# Designing a nanobody against a *Nocardia* peptidase inhibitor

The target is a member of peptidase inhibitor family I36 from *Nocardia mexicana*, possibly a single domain of the full protein. The site consists of a strand near its N-terminus, further strands and the adjoining loops. All structures and binding effects described here are computed, and none has been measured.

Target sequence: MAVASAPVIAAAPAQAALECPYPNVCFYDDSGRRTGEFNDVTSEWQNIPPGAASHGARLAYNTRNDDVAYLRFEGGKQLCLPPGQVFDLSNGTLNGIRIAKSAKCE

Starting nanobody: QVQLVESGGGLVQPGGSLRLSCAASGSDGLSWIMGWYRQAPGEQRESVASMSRSGRANYADSVKGRFTISRDNAKNTVALQMNSLKPEDTAVYYCHARVIEPPYIVDYWGQGTQVTVSS

Here is the predicted structure of the unmutated complex.
């Protein structure tokens, strides 16, 4: 592996930011386009109803450091998205989020 | 650091078939898109087929109906079944993975495997 040929080509375009400004939890469609963001810590669910851009989102990214995001799906299933993590949401239809102050999923 | 390991290239007669496989290892990130590119001598690297994590496939027009991409998310593998091969399909085929490693999206490439369709 020649040093001159490999490092020069791969530097800048091999790495791009996953666009989600801190402290948002962001949602994305199947193409990777950001469709919405949430940042309020709440005791109640924040609904993502049919017709909202993030309804049925395919990816979620939690940029927060100390807060989990609970995700709710049609049918009532829930997932907990830890700080700093991304989840593939393809097996459900997202319809709600609740950001909590706990740093750990239960 | 993701490592992509390709297999399945070789020499085949026109009309023949080959199956390429690629395994991704070494990542705690999410392999969002996996796919295949190819490059013939003197030409630019072109996309052949790609598949999102949800199973949505895209194909270059020149290979539609002849090539089939599949992936196994649990094993972090992607395969390309190539049927009805033509001399024009001769190229080095590269595995590609677009991996989400927060806060970044990172593209990884395999070393390439030669496919030669003799005419």
């Amino acid at each position: 592996m020649a040093v001159a040929s490999a490092p020069v080509i791969a530097a800048a375009p091999a790495q791009a930011a996953l666009e989600c400004p801190y402290p948002n939890v962001c949602f994305y469609d199947d193409s990777g386009r950001r469709t919405g963001e949430f940042n309020d810590v709440t005791s109640e669910w924040q609904n993502i109803p049919p017709g909202a851009a993030s309804h049925g989102a395919r990816l979620a990214y939690n940029t927060r450091n100390d807060d989990v995001a609970y995700l709710r799906f049609e049918g009532g299933k829930q997932l907990c998205l830890p700080p700093g993590q991304v989840f593939d949401l393809s097996n459900g239809t997202l319809n709600g989020i609740r950001i909590a102050k706990s740093a750990k999923c239960e | 650091q993701v490592q992509l390991v390709e297999s399945g290239g070789g020499l085949v007669q026109p009309g023949g078939s080959l199956r390429l496989s690629c395994a991704a290892s070494g990542s705690d990130g999410l392999s969002w898109i996996m796919g295949w590119y190819r490059q013939a001598p003197g030409e630019q690297r072109e996309s052949v087929a790609s598949m999102s994590r949800s199973g949505r496939a895209n194909y270059a027009d020149s290979v539609k109906g002849r090539f089939t991409i599949s992936r196994d998310n649990a094993k972090n593998t992607v395969a390309l079944q190539m049927n009805s091969l033509k001399p024009e399909d001769t190229a080095v085929y590269y595995c590609h993975a677009r991996v989400i490693e927060p806060p970044y999206i990172v593209d990884y490439w395999g070393q390439g495997t030669q496919v030669t369709v003799s005419s």

Residues are numbered sequentially along each chain, without an antibody numbering scheme. The nanobody engages the target through its three binding loops, CDR1, CDR2 and CDR3. Every substitution is in the binder, and each trial is compared with the parent, the best design up to that point.

## Trial 1: What do P103A and Y104H do in CDR3?

Binder Pro103 makes a backbone hydrogen bond with target Leu18, while Tyr104 rests against target Gln15. The pair is predicted to weaken binding and is dropped. No reliable pose emerges. Alanine may loosen the loop, or histidine may offer too little surface, but the effects cannot be separated.

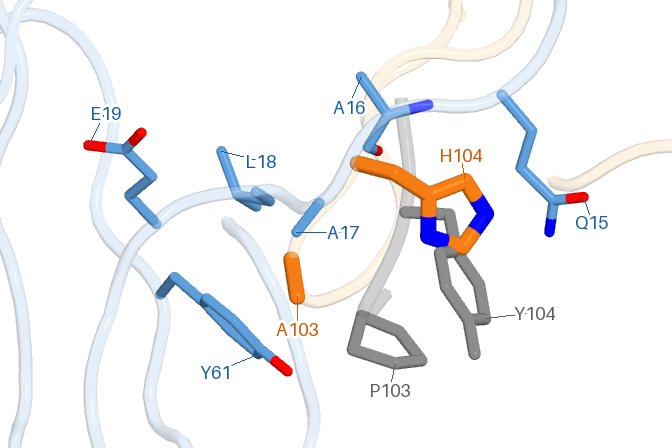
P103A and Y104H overlaid on the parent's pose near target Gln15 and Leu18, with old side chains gray, new ones orange and target residues blue. Each close-up shows one of several predicted models, with close polar atoms joined by dashes; some don't hold up in repeat predictions, and the text doesn't count them.

## Trial 2: How do Y104W and V106T fare?

In CDR3, Tyr104 and Val106 both lie against target Gln15. Changing them together is predicted to strengthen binding, giving a new parent. Trp104 spreads across target Gln15, Ala16 and Ala17, while Thr106 hydrogen-bonds to Gln15 and touches Pro13. Binder Ile105 shifts its packing from target Leu18 to Ala16. The broader ring and the added hydroxyl could each contribute.

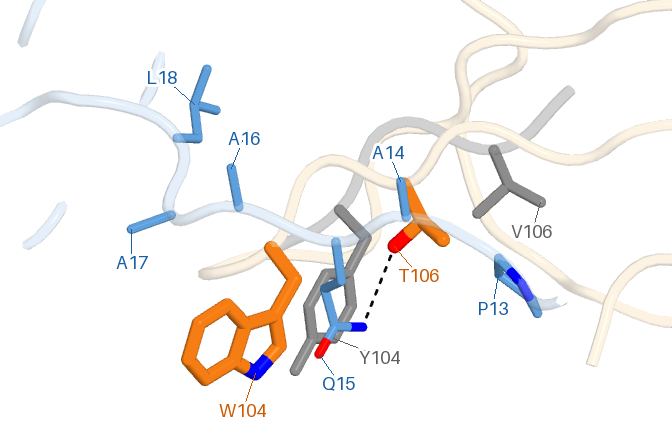
Y104W and V106T beside the target stretch from Pro13 to Leu18.

## Trial 3: What follows from S52G?

Ser52 in CDR2 hydrogen-bonds to target Asp30. Glycine is predicted to weaken binding, so serine stays. Gly52 makes no lasting contact, which suggests that the hydroxyl is a useful partner for the target's carboxylate.

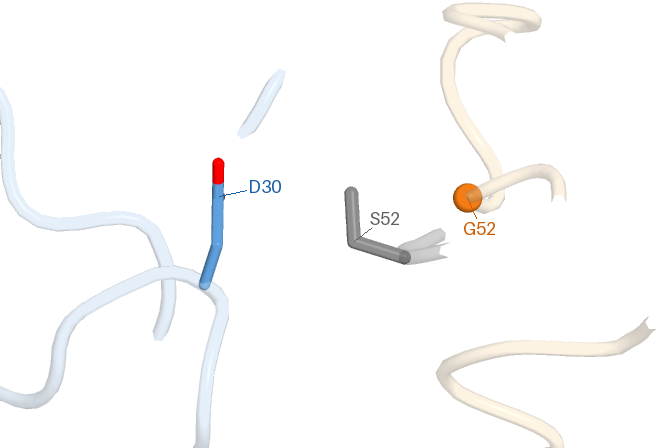
S52G beside target Asp30.

## Trial 4: What happens with L30W and I105E?

Leu30 in CDR1 leans on target Asp88. Ile105 in CDR3 packs against target Ala16 and shares a backbone hydrogen bond with it. Predicted binding is much weaker, and the parent stands. The variant has no dependable placement. Tryptophan may be too bulky, or glutamate may bring a charge into nonpolar surroundings.

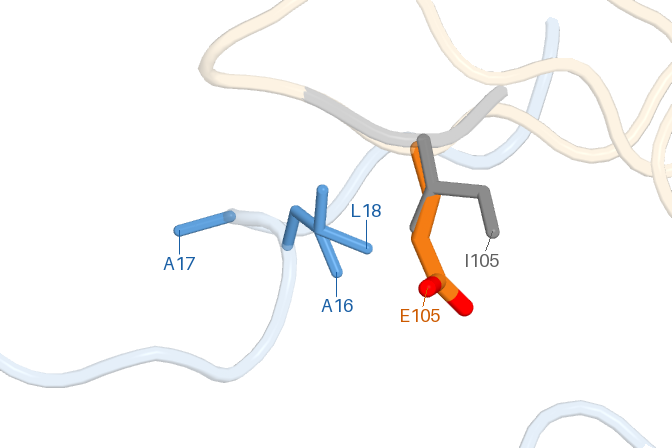
I105E near target Ala16, Ala17 and Leu18.

## Trial 5: What is the effect of D107E?

Asp107 in CDR3 forms a backbone hydrogen bond with target Ala14. The substitution is predicted to leave binding about the same and is not adopted. Glu107 makes the same bond, so side-chain length probably matters little to this main-chain contact.

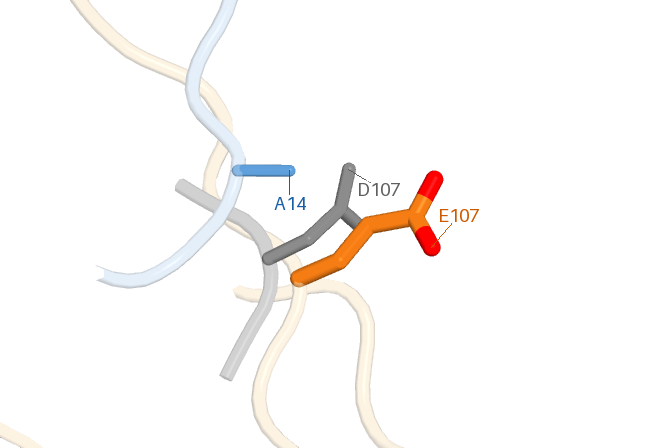
D107E beside target Ala14.

## Trial 6: Where do P103L and T106N lead?

In CDR3, Pro103 pairs with the backbone of target Leu18, while Thr106 touches target Pro13 and hydrogen-bonds to Gln15. This combination is predicted to weaken binding greatly and is discarded. Its pose is uncertain. Both substitutions remove side chains that restrict the backbone, so either might disturb the loop's shape.

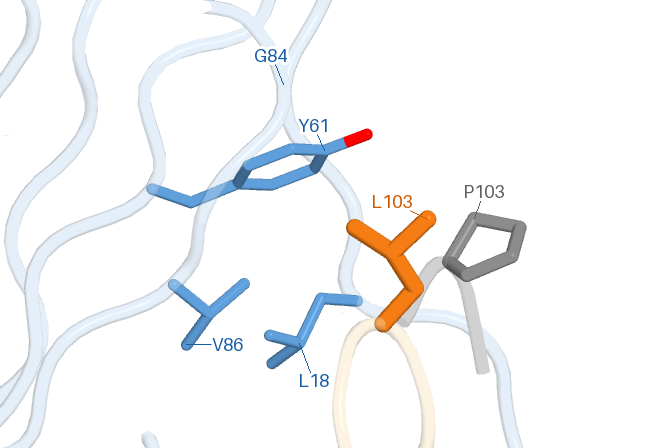
P103L near target Leu18, Tyr61 and Val86.

## Trial 7: How does I100L compare with the parent?

Ile100 in CDR3 sits on a hydrophobic patch formed by target Leu59 and Val86. Predicted binding falls sharply with leucine, and isoleucine is retained. No convincing pose is found. The two residues are equal in size, but isoleucine branches at the beta carbon, next to the backbone, so shape is the likely issue.

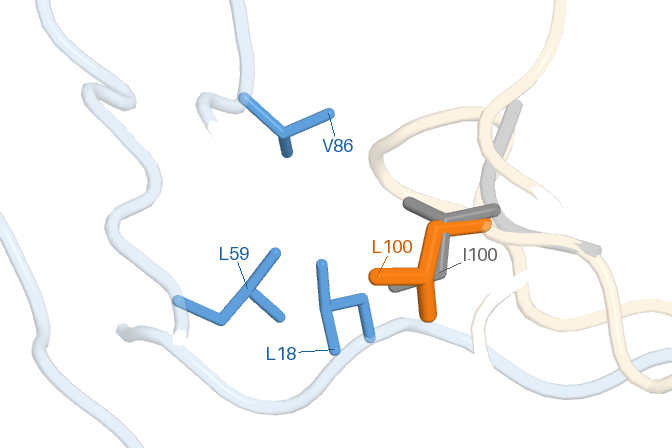
I100L overlaid on the parent's pose near target Leu18, Leu59 and Val86.

## Trial 8: What do S52G and I100V do together?

Binder Ser52 bonds to target Asp30, and Ile100 covers target Leu59 and Val86. The pair is predicted to weaken binding, leaving the parent in place.

Val100 keeps both contacts, but Gly52 has no steady partner. Binder Ser54 also loses its bond to target Asp30, and binder Arg56 approaches the like-charged target Arg58. New packing of binder Trp32 on target Gly32 and binder Ser54 on target Ser90 apparently does not compensate. S52G was unfavorable alone, so it may explain the result.

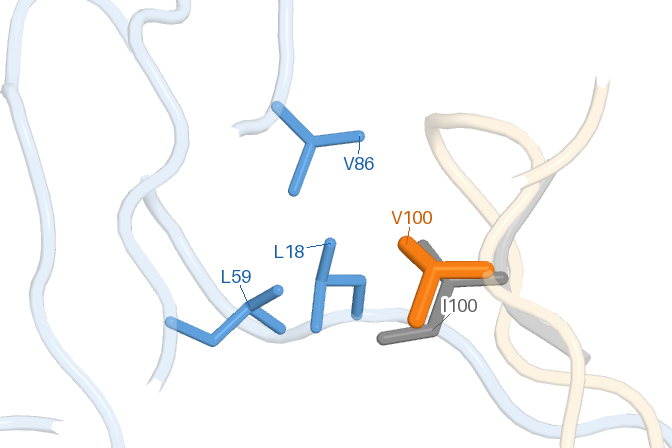
I100V near target Leu18, Leu59 and Val86.

## Trial 9: What comes of W32Q?

Trp32 in CDR1 lies against target Arg58 and Leu59. Glutamine is predicted to weaken binding severely and is rejected. The binder no longer settles into a clear pose, plausibly because a small amide cannot replace the ring's broad packing surface.

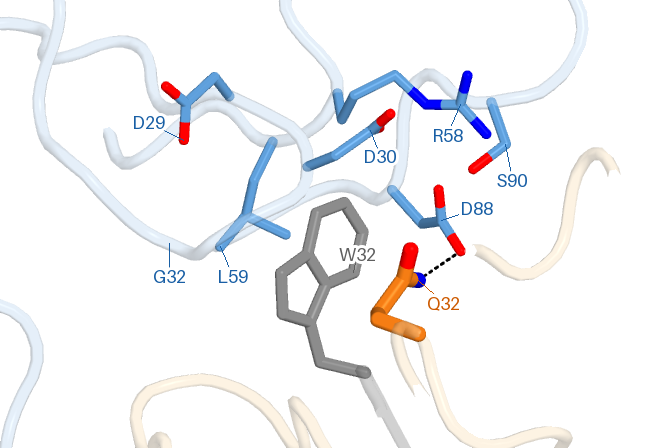
W32Q near target Asp30, Arg58, Leu59 and Asp88.

## Trial 10: How does S31V play out?

Binder Ser31 in CDR1 has no consistent contact with the target. Valine is predicted to strengthen binding and is carried forward. Val31 has no consistent contact either, so the contacts do not explain the gain.

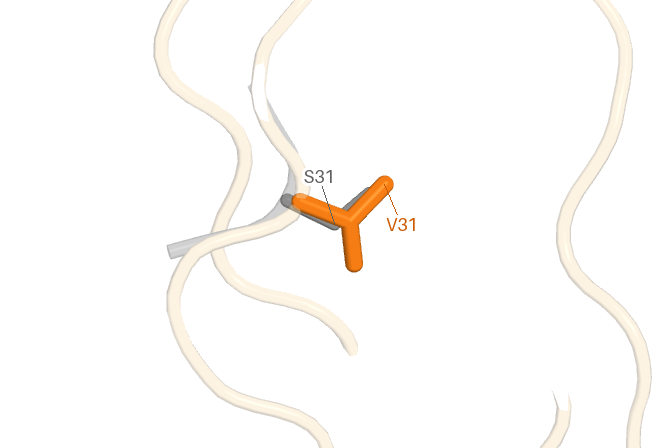
S31V, with no target residue close enough to be drawn.

## Trial 11: What changes with R53S and I105L?

Arg53 in CDR2 packs against target Asp88 and forms a salt bridge with it. In this parent's model, Ile105 in CDR3 touches target Leu18 and pairs with the Ala16 backbone. Together the substitutions are predicted to strengthen binding, and both are kept.

Ser53 hydrogen-bonds to target Asp88 through both backbone and side chain. Binder Ser52 and Ser54 also gain bonds to Asp88, and Trp32 now packs against it. Binder Leu30 leaves Asp88, and Arg56 loses its salt bridge with target Asp30. Leu105 retains the backbone bond but not the Leu18 contact in this model. A smaller residue at 53 may let CDR2 close around Asp88, although neither substitution is tested alone.

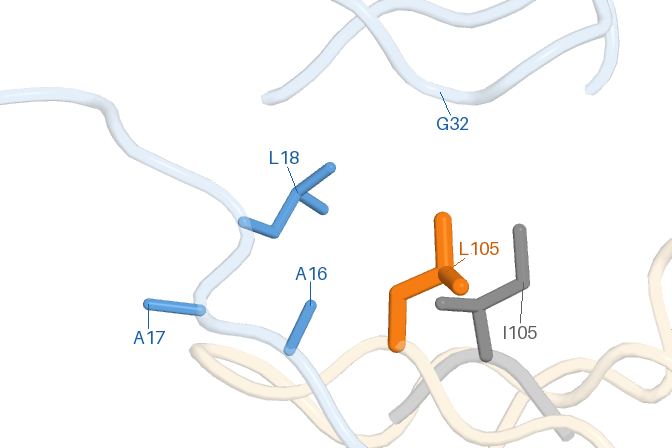
I105L near target Ala16, Ala17 and Leu18.

## Trial 12: What results from S54K and I100M?

Ser54 in CDR2 now hydrogen-bonds to target Asp88 and Asn91, while Ile100 in CDR3 touches target Leu18, Leu59 and Val86. A large loss of binding is predicted, so neither substitution survives. The variant cannot be placed reliably. Lysine may crowd the hydrogen-bond network, or unbranched methionine may fit the hydrophobic patch poorly.

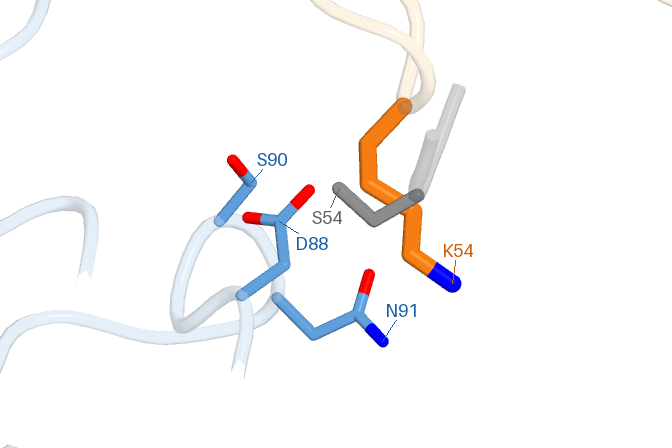
S54K near target Asp88, Ser90 and Asn91.

## Trial 13: What does I100V do alone?

Binder Ile100 packs against target Leu18, Leu59 and Val86. Valine is predicted to strengthen binding, and this variant becomes the parent. Val100 keeps Leu59 and Val86 while giving up Leu18. It preserves the beta branch with one carbon fewer, which may ease a tight fit. In trial 8, S52G may have masked this benefit, though the parent also differed.

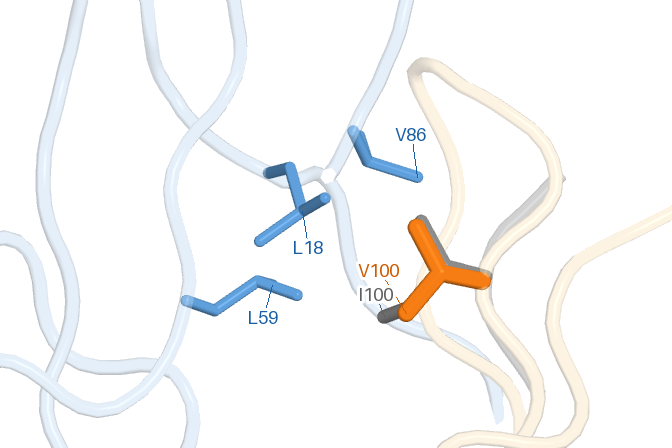
I100V beside target Leu18, Leu59 and Val86.

## Trial 14: How do R56Y and P103W affect the interface?

Arg56 in CDR2 touches target Ser90 and sits near the positive charge of target Arg58. Pro103 in CDR3 bonds to the target Leu18 backbone. The pair is predicted to weaken binding substantially and is set aside.

Tyr56 keeps the Ser90 contact without the like charge. Trp103 keeps the backbone bond and reaches target Tyr61, while binder Leu105 gains target Gly32. However, binder Pro102 loses Tyr61 and binder Leu30 loses target Val86. The large ring at 103 may displace useful packing, but R56Y could share responsibility.

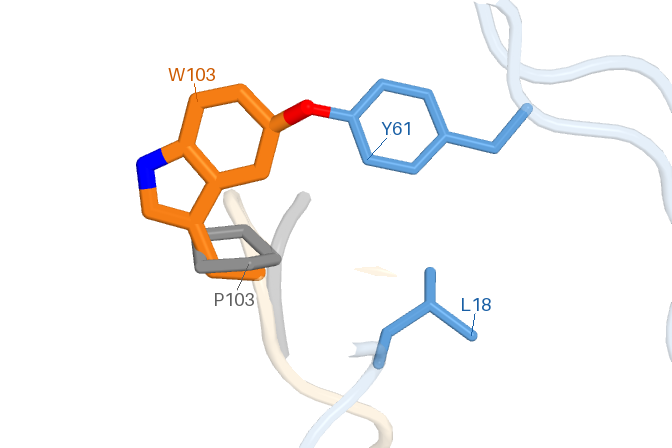
P103W near target Leu18 and Tyr61.

## Trial 15: What happens when L30E accompanies P103A?

Leu30 in CDR1 rests on target Val86, and Pro103 in CDR3 pairs with the target Leu18 backbone. Binding is predicted to be far weaker, and the parent is unchanged. No trustworthy pose appears. Glutamate may suit the nonpolar valine poorly, and alanine may relax the loop.

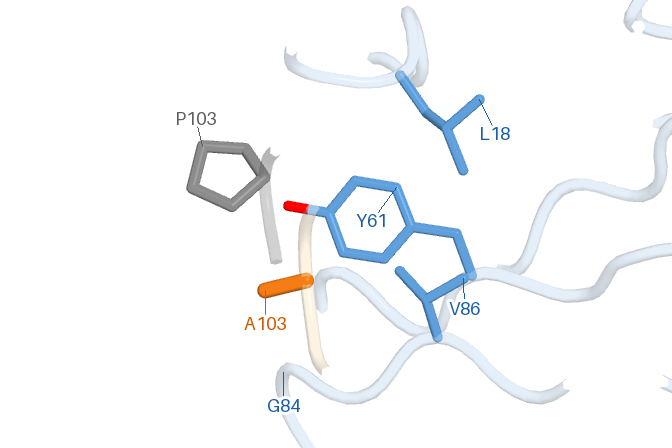
P103A near target Leu18, Tyr61 and Val86.

## Trial 16: What does W32K do in CDR1?

Binder Trp32 packs against target Asp30, Arg58, Leu59 and Asp88, and also hydrogen-bonds to Asp88. Lysine is predicted to weaken binding drastically, so tryptophan remains. The pose is again unresolved. Despite the nearby aspartates, a flexible cation seems unable to replace the ring, and target Arg58 may repel it.

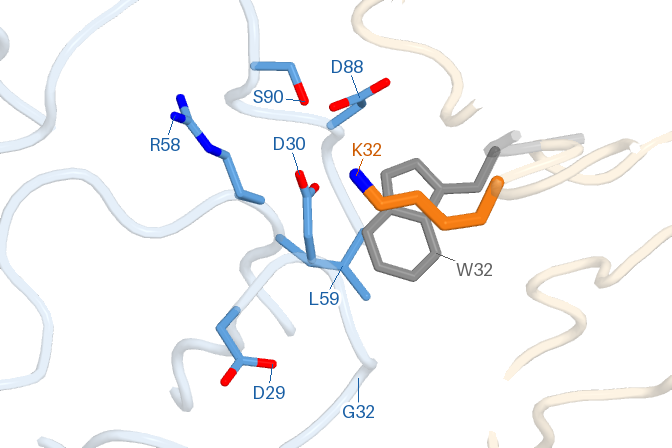
W32K near target Asp30, Arg58, Leu59 and Asp88.

## The final design

The best design comes from trial 13 and carries S31V, R53S, I100V, Y104W, I105L and V106T. It is predicted to bind far more strongly than the starting nanobody, with moderate confidence in the modelled interface.

Final nanobody: QVQLVESGGGLVQPGGSLRLSCAASGSDGLVWIMGWYRQAPGEQRESVASMSSSGRANYADSVKGRFTISRDNAKNTVALQMNSLKPEDTAVYYCHARVVEPPWLTDYWGQGTQVTVSS

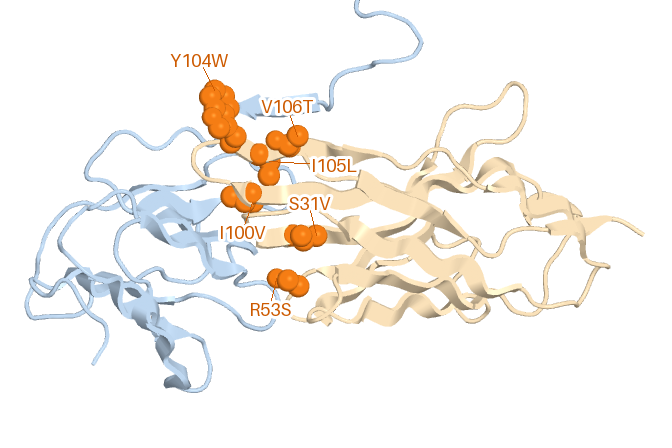
The whole final complex, with the target pale blue, the binder pale orange and side chains that differ from the start as orange spheres.

## What this target wants from a binder

The predictions favor a CDR3 that runs along the target's N-terminal strand, with backbone bonds from binder positions 103, 105 and 107 to target Leu18, Ala16 and Ala14. The preferred combination places a broad aromatic at 104, an aliphatic residue at 105 and threonine at 106, facing target Gln15. Position 107 accepts either acidic residue.

Over target Leu59 and Val86, the models favor a small beta-branched residue at binder position 100, with Leu30 and Pro102 adding nonpolar packing nearby. They also favor tryptophan at binder position 32 and serines at 52, 53 and 54, all hydrogen-bonding to target Asp88. Valine is preferred at binder position 31, for reasons that remain unclear.

The clearest binder changes to avoid are glutamine or lysine at 32, leucine at 100 and glycine at 52. Every variant that replaces Pro103 or Leu30, or puts a charge at 54 or 105, is also predicted to bind more weakly, but each carries a second substitution, so those warnings are less certain.